# Designing a minibinder against a PadR family regulator

The target is a PadR family transcriptional regulator from Streptomyces, and the sequence used here may be just one domain of the protein.

Target sequence: MTVRIPRKTRRIIMALHNAQRPLTGGDLCRITCHWPGTVYPALEQLERAGWIEKRPTPKSIHGYQLTDRGRQHAGLPARGGGPLEKAGD

The binder is a helical miniprotein of 74 residues.

Starting design: SEEVDEEVLRLLRRAKASGPEERREIVKEALRIFMKANGIPKSYGKYLLRYVLELLEEGSPEEAFAMLRKAAAQ

Predicted complex (target, then binder):
């Protein structure tokens, strides 16, 4: 059963789901076309809920990715293959 | 405005050259100056701090300042 998610937060979740790699807050601002005052509060809430986790990127230690819990609550399929698979469970 | 921009950029350059704890404090000061000059409420301070610190890790202080200015104009 999916939890109702605000549209702006859902855009962040979809960006993370579709990226196939961790994204920084700056990446999310660029992709979603929202300023940091919208993006970072949403990231804070998602992280507190355990729906996203930090995961380093080649350019930054501050990348984010969806957890399996986040995908489940958002009604999204489990992530396939790769180094992030099952790590967050 | 130009003087504010120059001071903020100077601080971001110094922050980039500093260790993590000193960098955080310098960016907080740069943001205090920037936010006051641009009428940005204090409540956004922790979010802009995260943003600028992450931009400095990714790239140059010039790019970080350009992105900060772009964000403030929205």
């Amino acid at each position: 059963m999916t939890v109702r998610i605000p549209r702006k937060t859902r855009r962040i979740i979809m960006a993370l789901h579709n990226a196939q790699r961790p994204l920084t807050g700056g990446d999310l601002c660029r992709i979603t076309c929202h300023w940091p005052g919208t993006v970072y509060p949403a990231l804070e809430q998602l992280e507190r809920a355990g729906w996203i986790e930090k995961r380093p990127t080649p350019k930054s230690i501050h990348g984010y990715q969806l957890t399996d819990r986040g995908r489940q609550h958002a009604g999204l399929p489990a992530r396939g293959g790769g180094p992030l698979e099952k790590a967050g469970d | 405005s130009e003087e504010v921009d120059e001071e903020v950029l100077r601080l971001l350059r110094r922050a980039k050259a500093s260790g993590p704890e000193e960098r955080r404090e310098i960016v907080k000061e740069a943001l205090r100056i920037f936010m006051k000059a641009n009428g940005i409420p204090k409540s956004y301070g922790k979010y802009l701090l995260r943003y600028v610190l992450e931009l400095l890790e990714e790239g140059s202080p010039e790019e970080a300042f350009a992105m900060l200015r772009k964000a403030a104009a929205q």

All structures and outcomes here are model predictions, and none has been tested in an experiment.

The site on the target centers on W35, P36, G37, Y40 and P41, a run of aromatic rings and small, exposed residues. Around them lie G26, C29, R30 and E44 in helices, Y64 in a strand, and T24, I61 and H62 in loops.

The binder starts with its third helix across this surface. Its Y44, Y47, L48 and Y51 cover the center, while K46, R50, E54, E57 and E58 make polar contacts around it. Each step mutates the baseline, meaning the best design so far, and is judged against it.

## E57D

How does E57D change predicted binding? It boosts it.

Binder E57, on the third helix, hydrogen-bonds to target S60, H62 and the backbone of I61. Aspartate keeps the charge but is one carbon shorter, and only brushes target K59 and H62. Lost hydrogen bonds do not explain a gain, although exposed ones often contribute little because water competes for them. D57 joins the baseline.

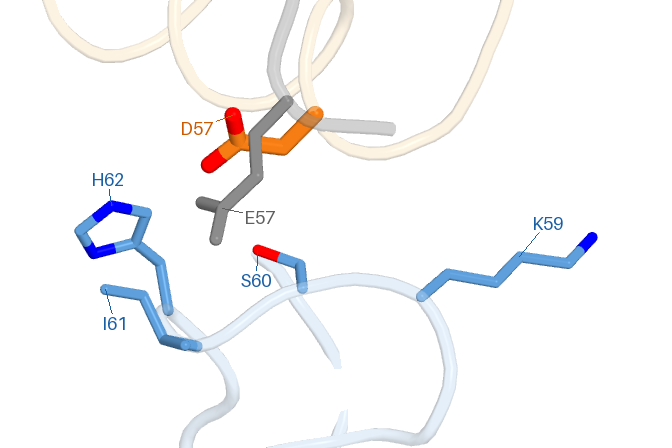
E57D beside target K59, S60, I61 and H62, with the old side chain gray, the new one orange and target residues blue. Dashes in these pictures mark polar contacts in a single prediction; the text counts only contacts that most of the models share.

## E58W

Would ordering E58W give you a better binder? No, the prediction is a much worse one.

Binder E58 rests against target T24 and hydrogen-bonds to it. With tryptophan there, the model cannot place the binder reliably. A large, rigid ring may be a poor fit for this polar edge of the site.

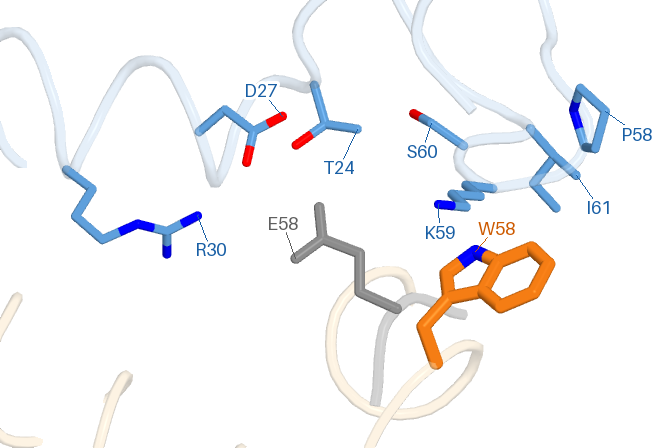
E58W with target T24, R30 and the loop from P58 to I61.

## A30F + Y47F + Y51F + A71K

Is A30F + Y47F + Y51F + A71K expected to be better, worse or equivalent? Far worse.

In the baseline, binder Y47 packs against target Y40 and P41 and hydrogen-bonds to target E44. Binder Y51 covers target G26, C29, P36 and Y40, and binder A71 touches target P36. The variant has no dependable binding arrangement. Binder A30, in the second helix, has no steady target contact, so a phenylalanine there might disturb the binder's own packing, but this step cannot single out a cause.

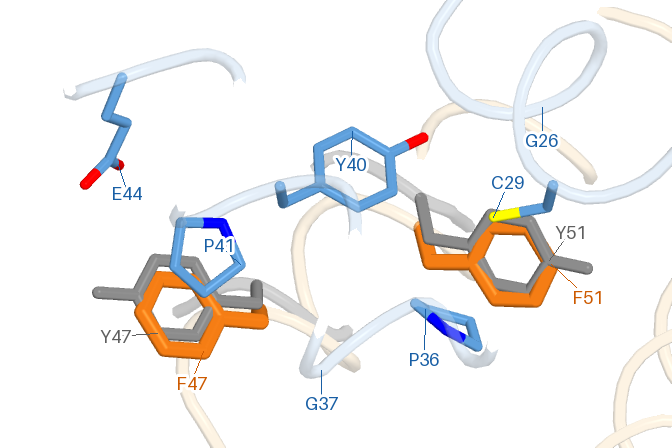
Y47F and Y51F near target G26, C29, P36, Y40, P41 and E44.

## I40W

Does I40W bring about stronger binding than the baseline? No, predicted binding weakens sharply.

Binder I40 sits in the loop before the third helix and just grazes target W35. A second indole might seem a natural partner for that ring, yet no convincing complex emerges. The loop may be unable to accommodate it.

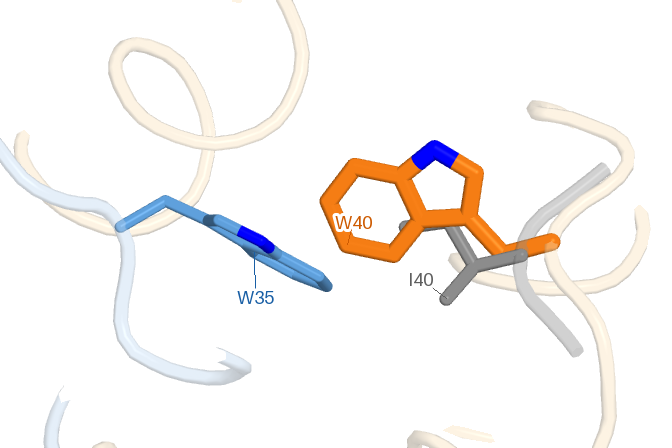
I40W next to target W35.

## Y47L

Does Y47L disrupt association with the target? Yes, in the model it does.

Leucine still touches target Y40 and P41 and adds P36 and G37, but it cannot hydrogen-bond to target E44. Binder R50 and E63 gain salt bridges to target E44 and R30, respectively. Meanwhile binder Y44 loses target G37, binder L48 loses target P36, and binder K46 loses its salt bridge. A flat ring probably suits this surface better than a branched chain.

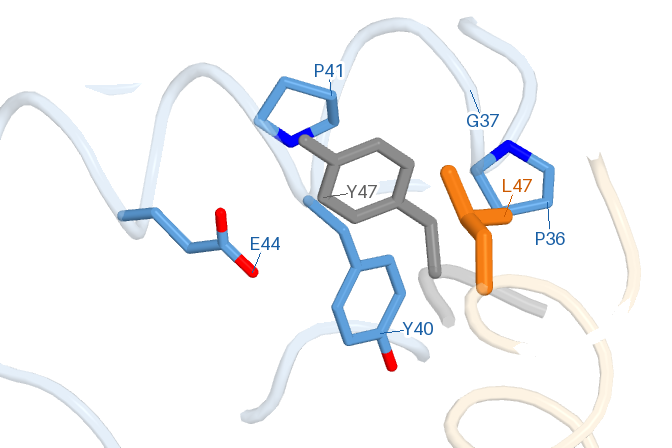
Y47L among target P36, G37, Y40, P41 and E44.

## Y44W + Y51K + E54D + E58K

Suppose a colleague thinks Y44W + Y51K + E54D + E58K binds more poorly than the baseline. Do the predictions agree? Yes, by a wide margin.

These mutations enlarge the ring lying on target W35 and G37, put a charge against target P36 and Y40, shorten the side chain that hydrogen-bonds to target Y40, and reverse the charge beside target T24. The binder's position becomes uncertain. Lysine on a largely nonpolar patch is a plausible liability, though the effects cannot be separated.

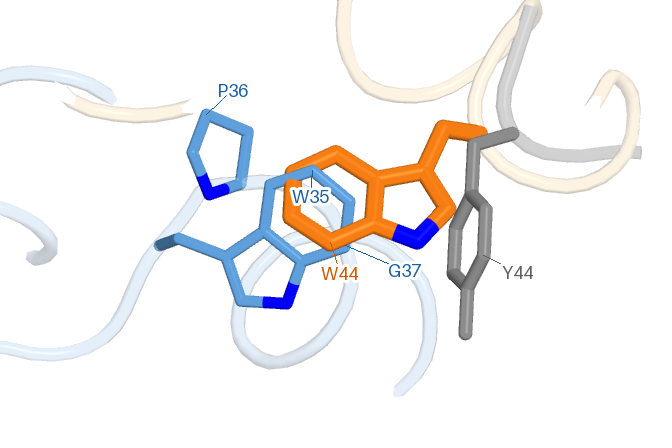
Y44W by target W35, P36 and G37, with the variant laid onto the earlier design's pose.

## I40V

What does I40V do to computed binding? It erodes it severely.

Valine is just one carbon smaller than isoleucine, yet the model loses confidence in the complex. The faint contact with target W35 does not explain so large an effect. Since both a larger and a smaller residue fare badly, binder I40 may help to shape its own loop.

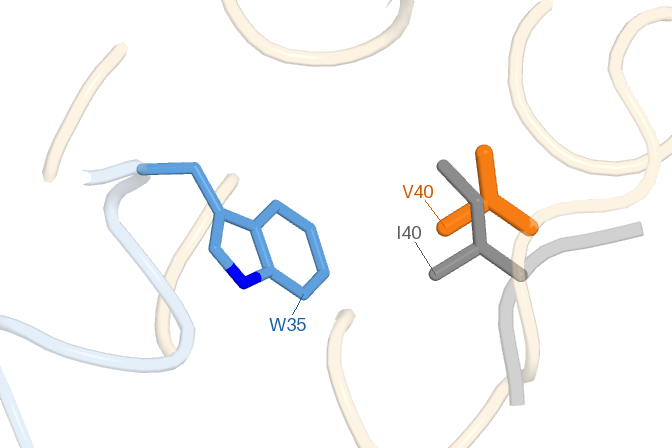
I40V next to target W35.

## Y51F

Would you get a better binder by ordering Y51F? Yes, according to the prediction.

Phenylalanine covers the same target residues as tyrosine: G26, C29, P36 and Y40. Binder I40 now packs against target W35, binder Y47 against target G37, and binder E58 against target H62, while binder K46 and Y47 lose their polar links to target E44. Removing a hydroxyl with no partner on the target may let the helix settle more closely. F51 is carried forward.

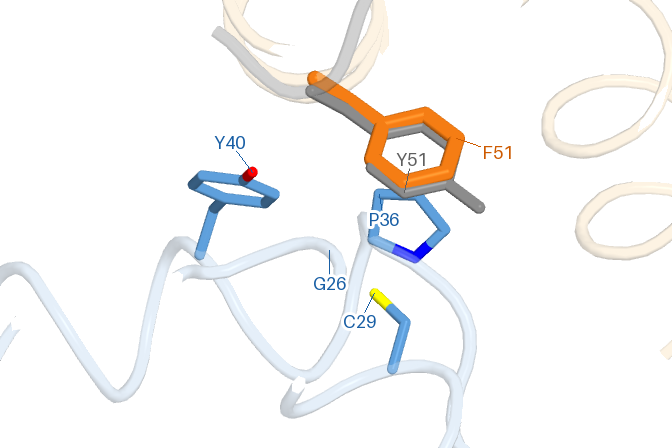
Y51F against target G26, C29, P36 and Y40.

## Y47F

How does Y47F rate: better, worse or equivalent? It is predicted to be worse.

The ring keeps target Y40 and P41 but leaves G37, and binder F51 slips off target G26 and C29. Salt bridges form from binder K46 to target E44 and from binder R50 to target E47, but apparently do not make up for the lost packing. The tyrosine has no hydrogen bond to the target in this baseline, so a broken bond is not the explanation.

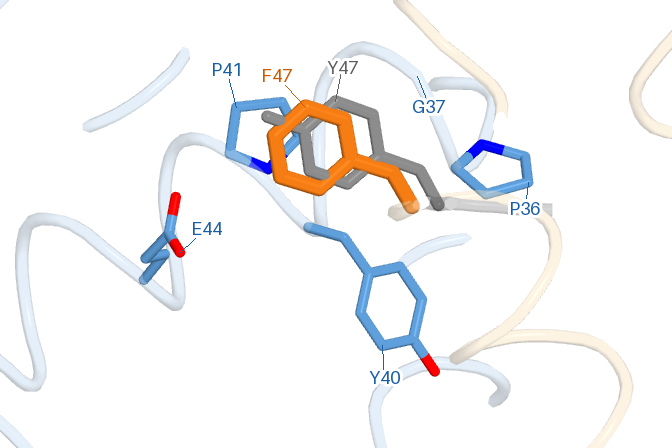
Y47F among target P36, G37, Y40, P41 and E44.

## Y47F + L55E + E58N + A71K

Does Y47F + L55E + E58N + A71K strengthen binding over the baseline? Yes, stronger binding is predicted.

Binder F47 packs against target Y40, P41 and E44. Binder L55 has no steady target contact, whereas E55 comes within reach of target T24, G26 and R30, placing an acid near an arginine. Binder N58 keeps a hydrogen bond to the backbone of target I61 but leaves H62. On the fourth helix, binder position 71 trades target P36 for a light touch on W35.

The packing losses of binder F51 and the salt bridges of binder K46 and R50 recur from the previous step, and binder E54 now pairs with target K54. Since Y47F alone is unfavorable, the gain presumably depends on its companions, though no single one can be credited. All four enter the baseline.

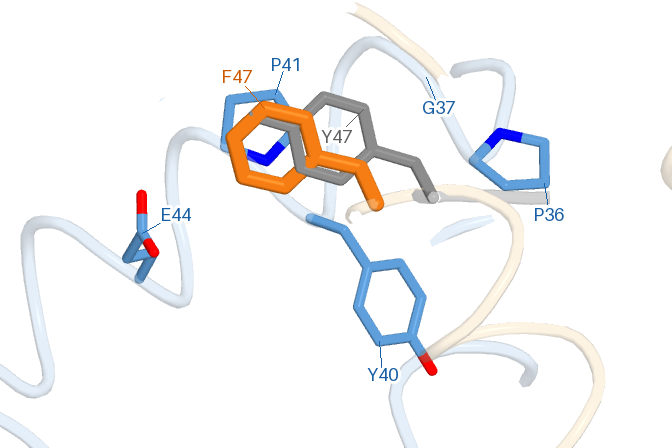
Y47F, as part of the combined mutation, with target P36, G37, Y40, P41 and E44.

## R50Q

Is association with the target disrupted by R50Q? No, it is predicted to improve.

Binder R50 forms a salt bridge with target E47, but also sits close to the positive charge of target K54. Neutral glutamine gives up both interactions while still packing against target Y40 and hydrogen-bonding to Y64. Relief of repulsion may account for the gain.

Elsewhere, binder F51 regains target G26 and binder K71 settles onto target W35. Binder E54 loses its links to target K54 and Y64, and binder D57 no longer packs against target H62. Q50 is kept.

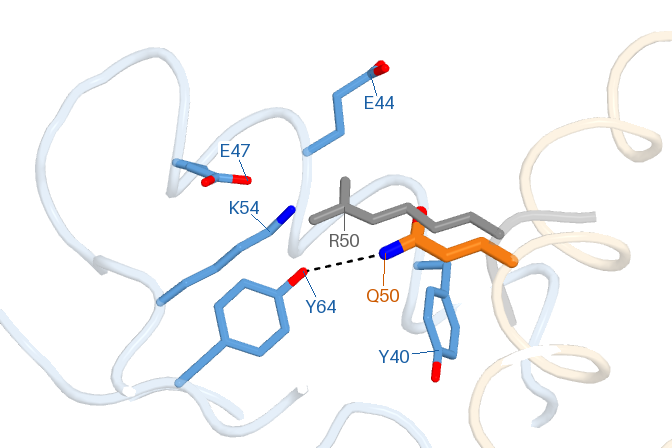
R50Q with target Y40, E44, E47, K54 and Y64.

## Y44H + F47Y + Q50F + L68Y

A colleague expects Y44H + F47Y + Q50F + L68Y to bind more poorly than the baseline. Is that the prediction? Yes, much more poorly.

The model finds no trustworthy placement for this variant. Binder F50 cannot make glutamine's hydrogen bond to target Y64, and binder H44 offers target W35 a smaller ring. Binder Y47 restores a hydroxyl near target E44, and binder Y68 adds bulk where the backbone bonds to target W35. Any of these could contribute.

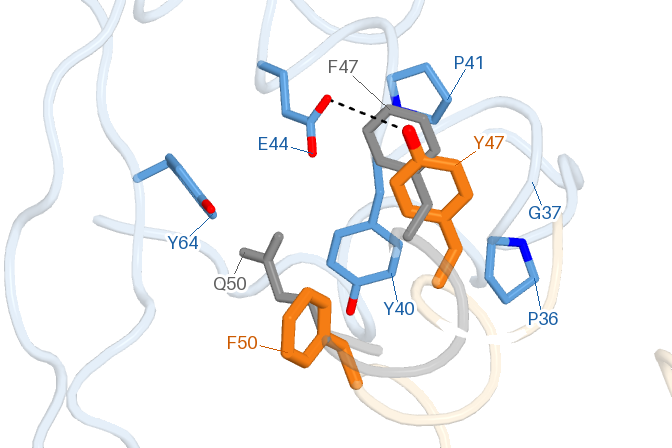
F47Y and Q50F near target P36, Y40, P41, E44 and Y64.

## N58H

What is the modelled effect of N58H on binding? It erodes it greatly.

Binder N58 has no steady target contact in this baseline, yet histidine leaves the complex poorly defined. Lost contacts cannot explain that. Together with E58W, it suggests that rings fit badly here.

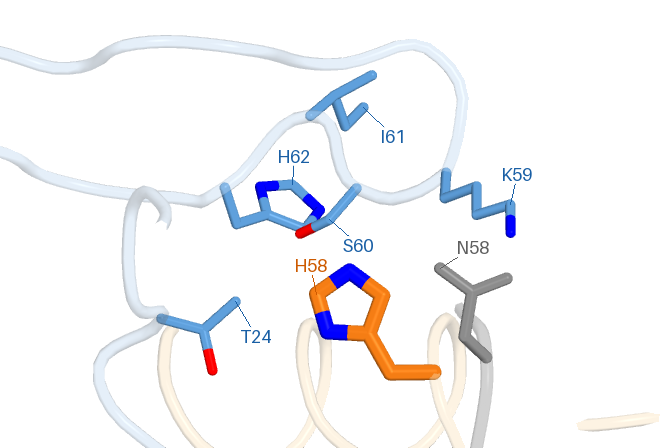
N58H by target T24 and K59 to H62, with the variant laid onto the earlier design's pose.

## F51Y

Would an order for F51Y get you a better binder? No, the model expects an equivalent one.

Both rings pack against target G26, P36 and Y40. The earlier advantage of phenylalanine thus seems to depend on the surrounding design. The baseline retains F51.

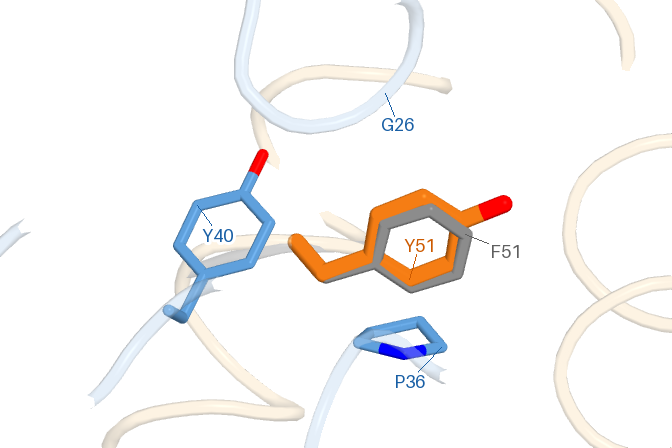
F51Y against target G26, P36 and Y40.

## F47Y + E54D + D57E + L68I

Does F47Y + E54D + D57E + L68I come out better, worse or equivalent? The computed result is a worse binder.

Binder Y47 adds a hydrogen bond to target E44, and binder I68 keeps the backbone bond to target W35. However, binder D54 stops packing against target Y40, although it still hydrogen-bonds to it. Binder E57 loses aspartate's hydrogen bond to target H62 and merely skims that loop. These losses may outweigh the new bond, but none is isolated.

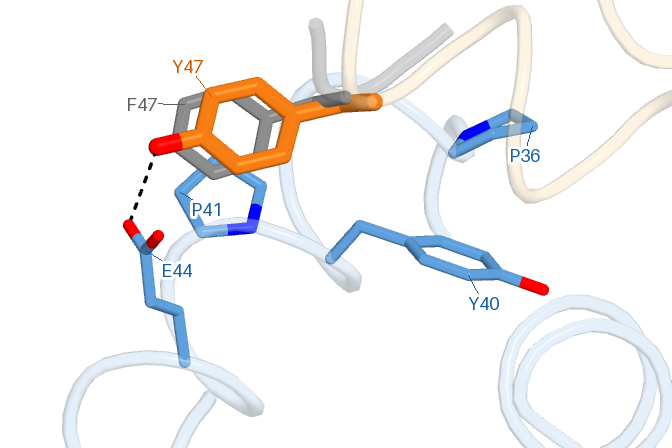
F47Y with target P36, Y40, P41 and E44.

## L68E

Does L68E produce stronger binding than the baseline? No, binding is predicted to weaken.

Binder position 68, on the fourth helix, keeps its backbone hydrogen bond to target W35, so the contacts do not explain the decline. Leucine may help pack that helix against the rest of the binder, a job for which charged glutamate is poorly suited.

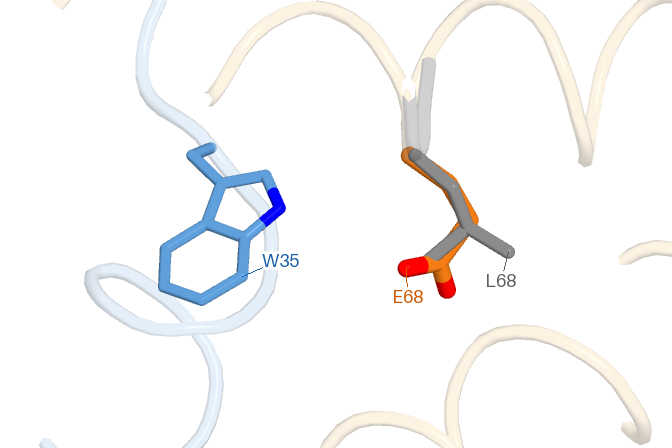
L68E next to target W35.

## K71R

Does K71R interfere with association? Yes, the predicted disruption is large.

Binder K71 packs against target W35, where lysine can lay its carbon chain along the indole. Arginine keeps the charge, but the model can no longer settle on a bound arrangement. Charge alone is evidently not enough, and the broader guanidinium group may not fit.

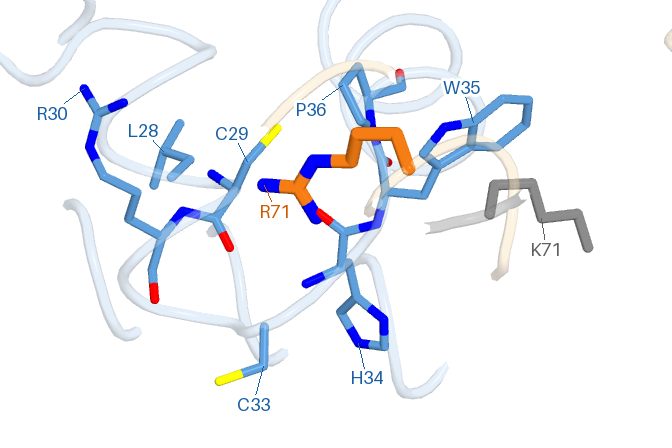
K71R near target C29, R30, H34, W35 and P36, with the variant laid onto the earlier design's pose.

## K71Q

Is a colleague who expects poorer binding from K71Q in line with the model? Yes, it predicts far poorer binding.

Glutamine packs against target W35 and even hydrogen-bonds to it, but the backbone bond from binder L68 to the same residue disappears. That exchange may be unfavorable. Taken with K71R, it suggests that lysine's particular combination of slender shape and charge matters.

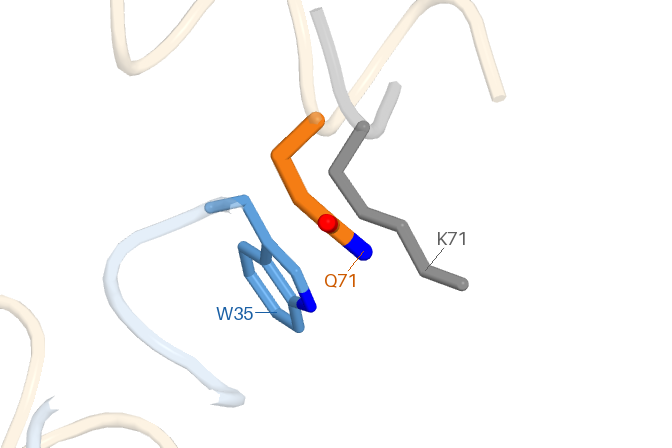
K71Q next to target W35.

## Y44H

How is Y44H expected to change binding? It erodes it.

At the start of the binder's third helix, histidine touches target W35 and G37 just as tyrosine does. Its smaller, more polar ring probably covers them less effectively. The baseline keeps Y44.

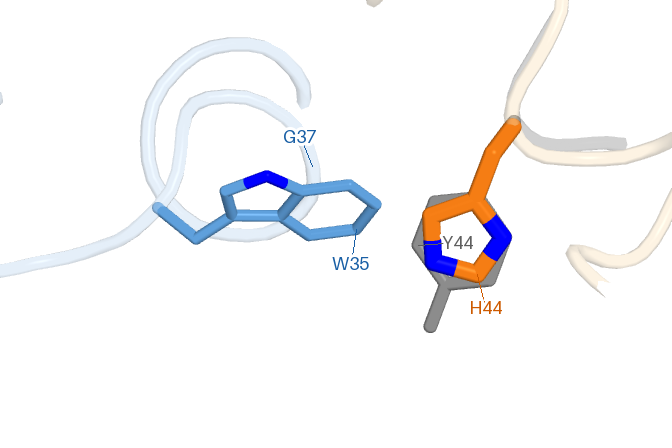
Y44H against target W35 and G37.

## What this target wants from a binder

The best design carries Y47F + R50Q + Y51F + L55E + E57D + E58N + A71K. It is predicted to bind far better than the starting design, with a confidently modelled interface.

Final design: SEEVDEEVLRLLRRAKASGPEERREIVKEALRIFMKANGIPKSYGKFLLQFVLEELDNGSPEEAFAMLRKKAAQ

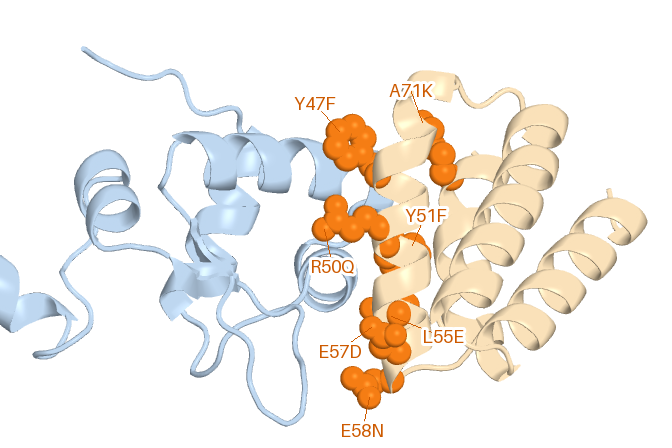
The whole final complex, with the target pale blue, the binder pale orange and the side chains that differ from the start as orange spheres.

The predictions favor a row of aromatic rings along the binder's third helix. Binder Y44 covers target W35 and G37, binder F47 covers target Y40 and P41, and binder F51 covers target G26, P36 and Y40. Position 44 prefers tyrosine to histidine. The choice between phenylalanine and tyrosine at 47 and 51 depends on the rest of the design.

Target W35 is also surrounded by binder I40, L48 and K71 and bonded by the backbone of binder L68, while binder M67 packs against target C29, R30 and P36. The predictions favor keeping isoleucine at 40, leucine at 68 and lysine at 71, and even close substitutes at 40 and 71 fare badly.

At the rim, they favor neutral binder Q50 by target Y40 and Y64, and short binder D57 by target H62. Binder E54 engages target Y40 and H62, and binder K46 and E55 form salt bridges with target E44 and R30, respectively, although these positions are never changed on their own.

The predictions argue against rings at binder position 58, leucine at 47, an acid at 68 and a positive charge next to target K54. Throughout, good packing over target W35, P36 and Y40 appears to be a better guide than adding hydrogen bonds or salt bridges.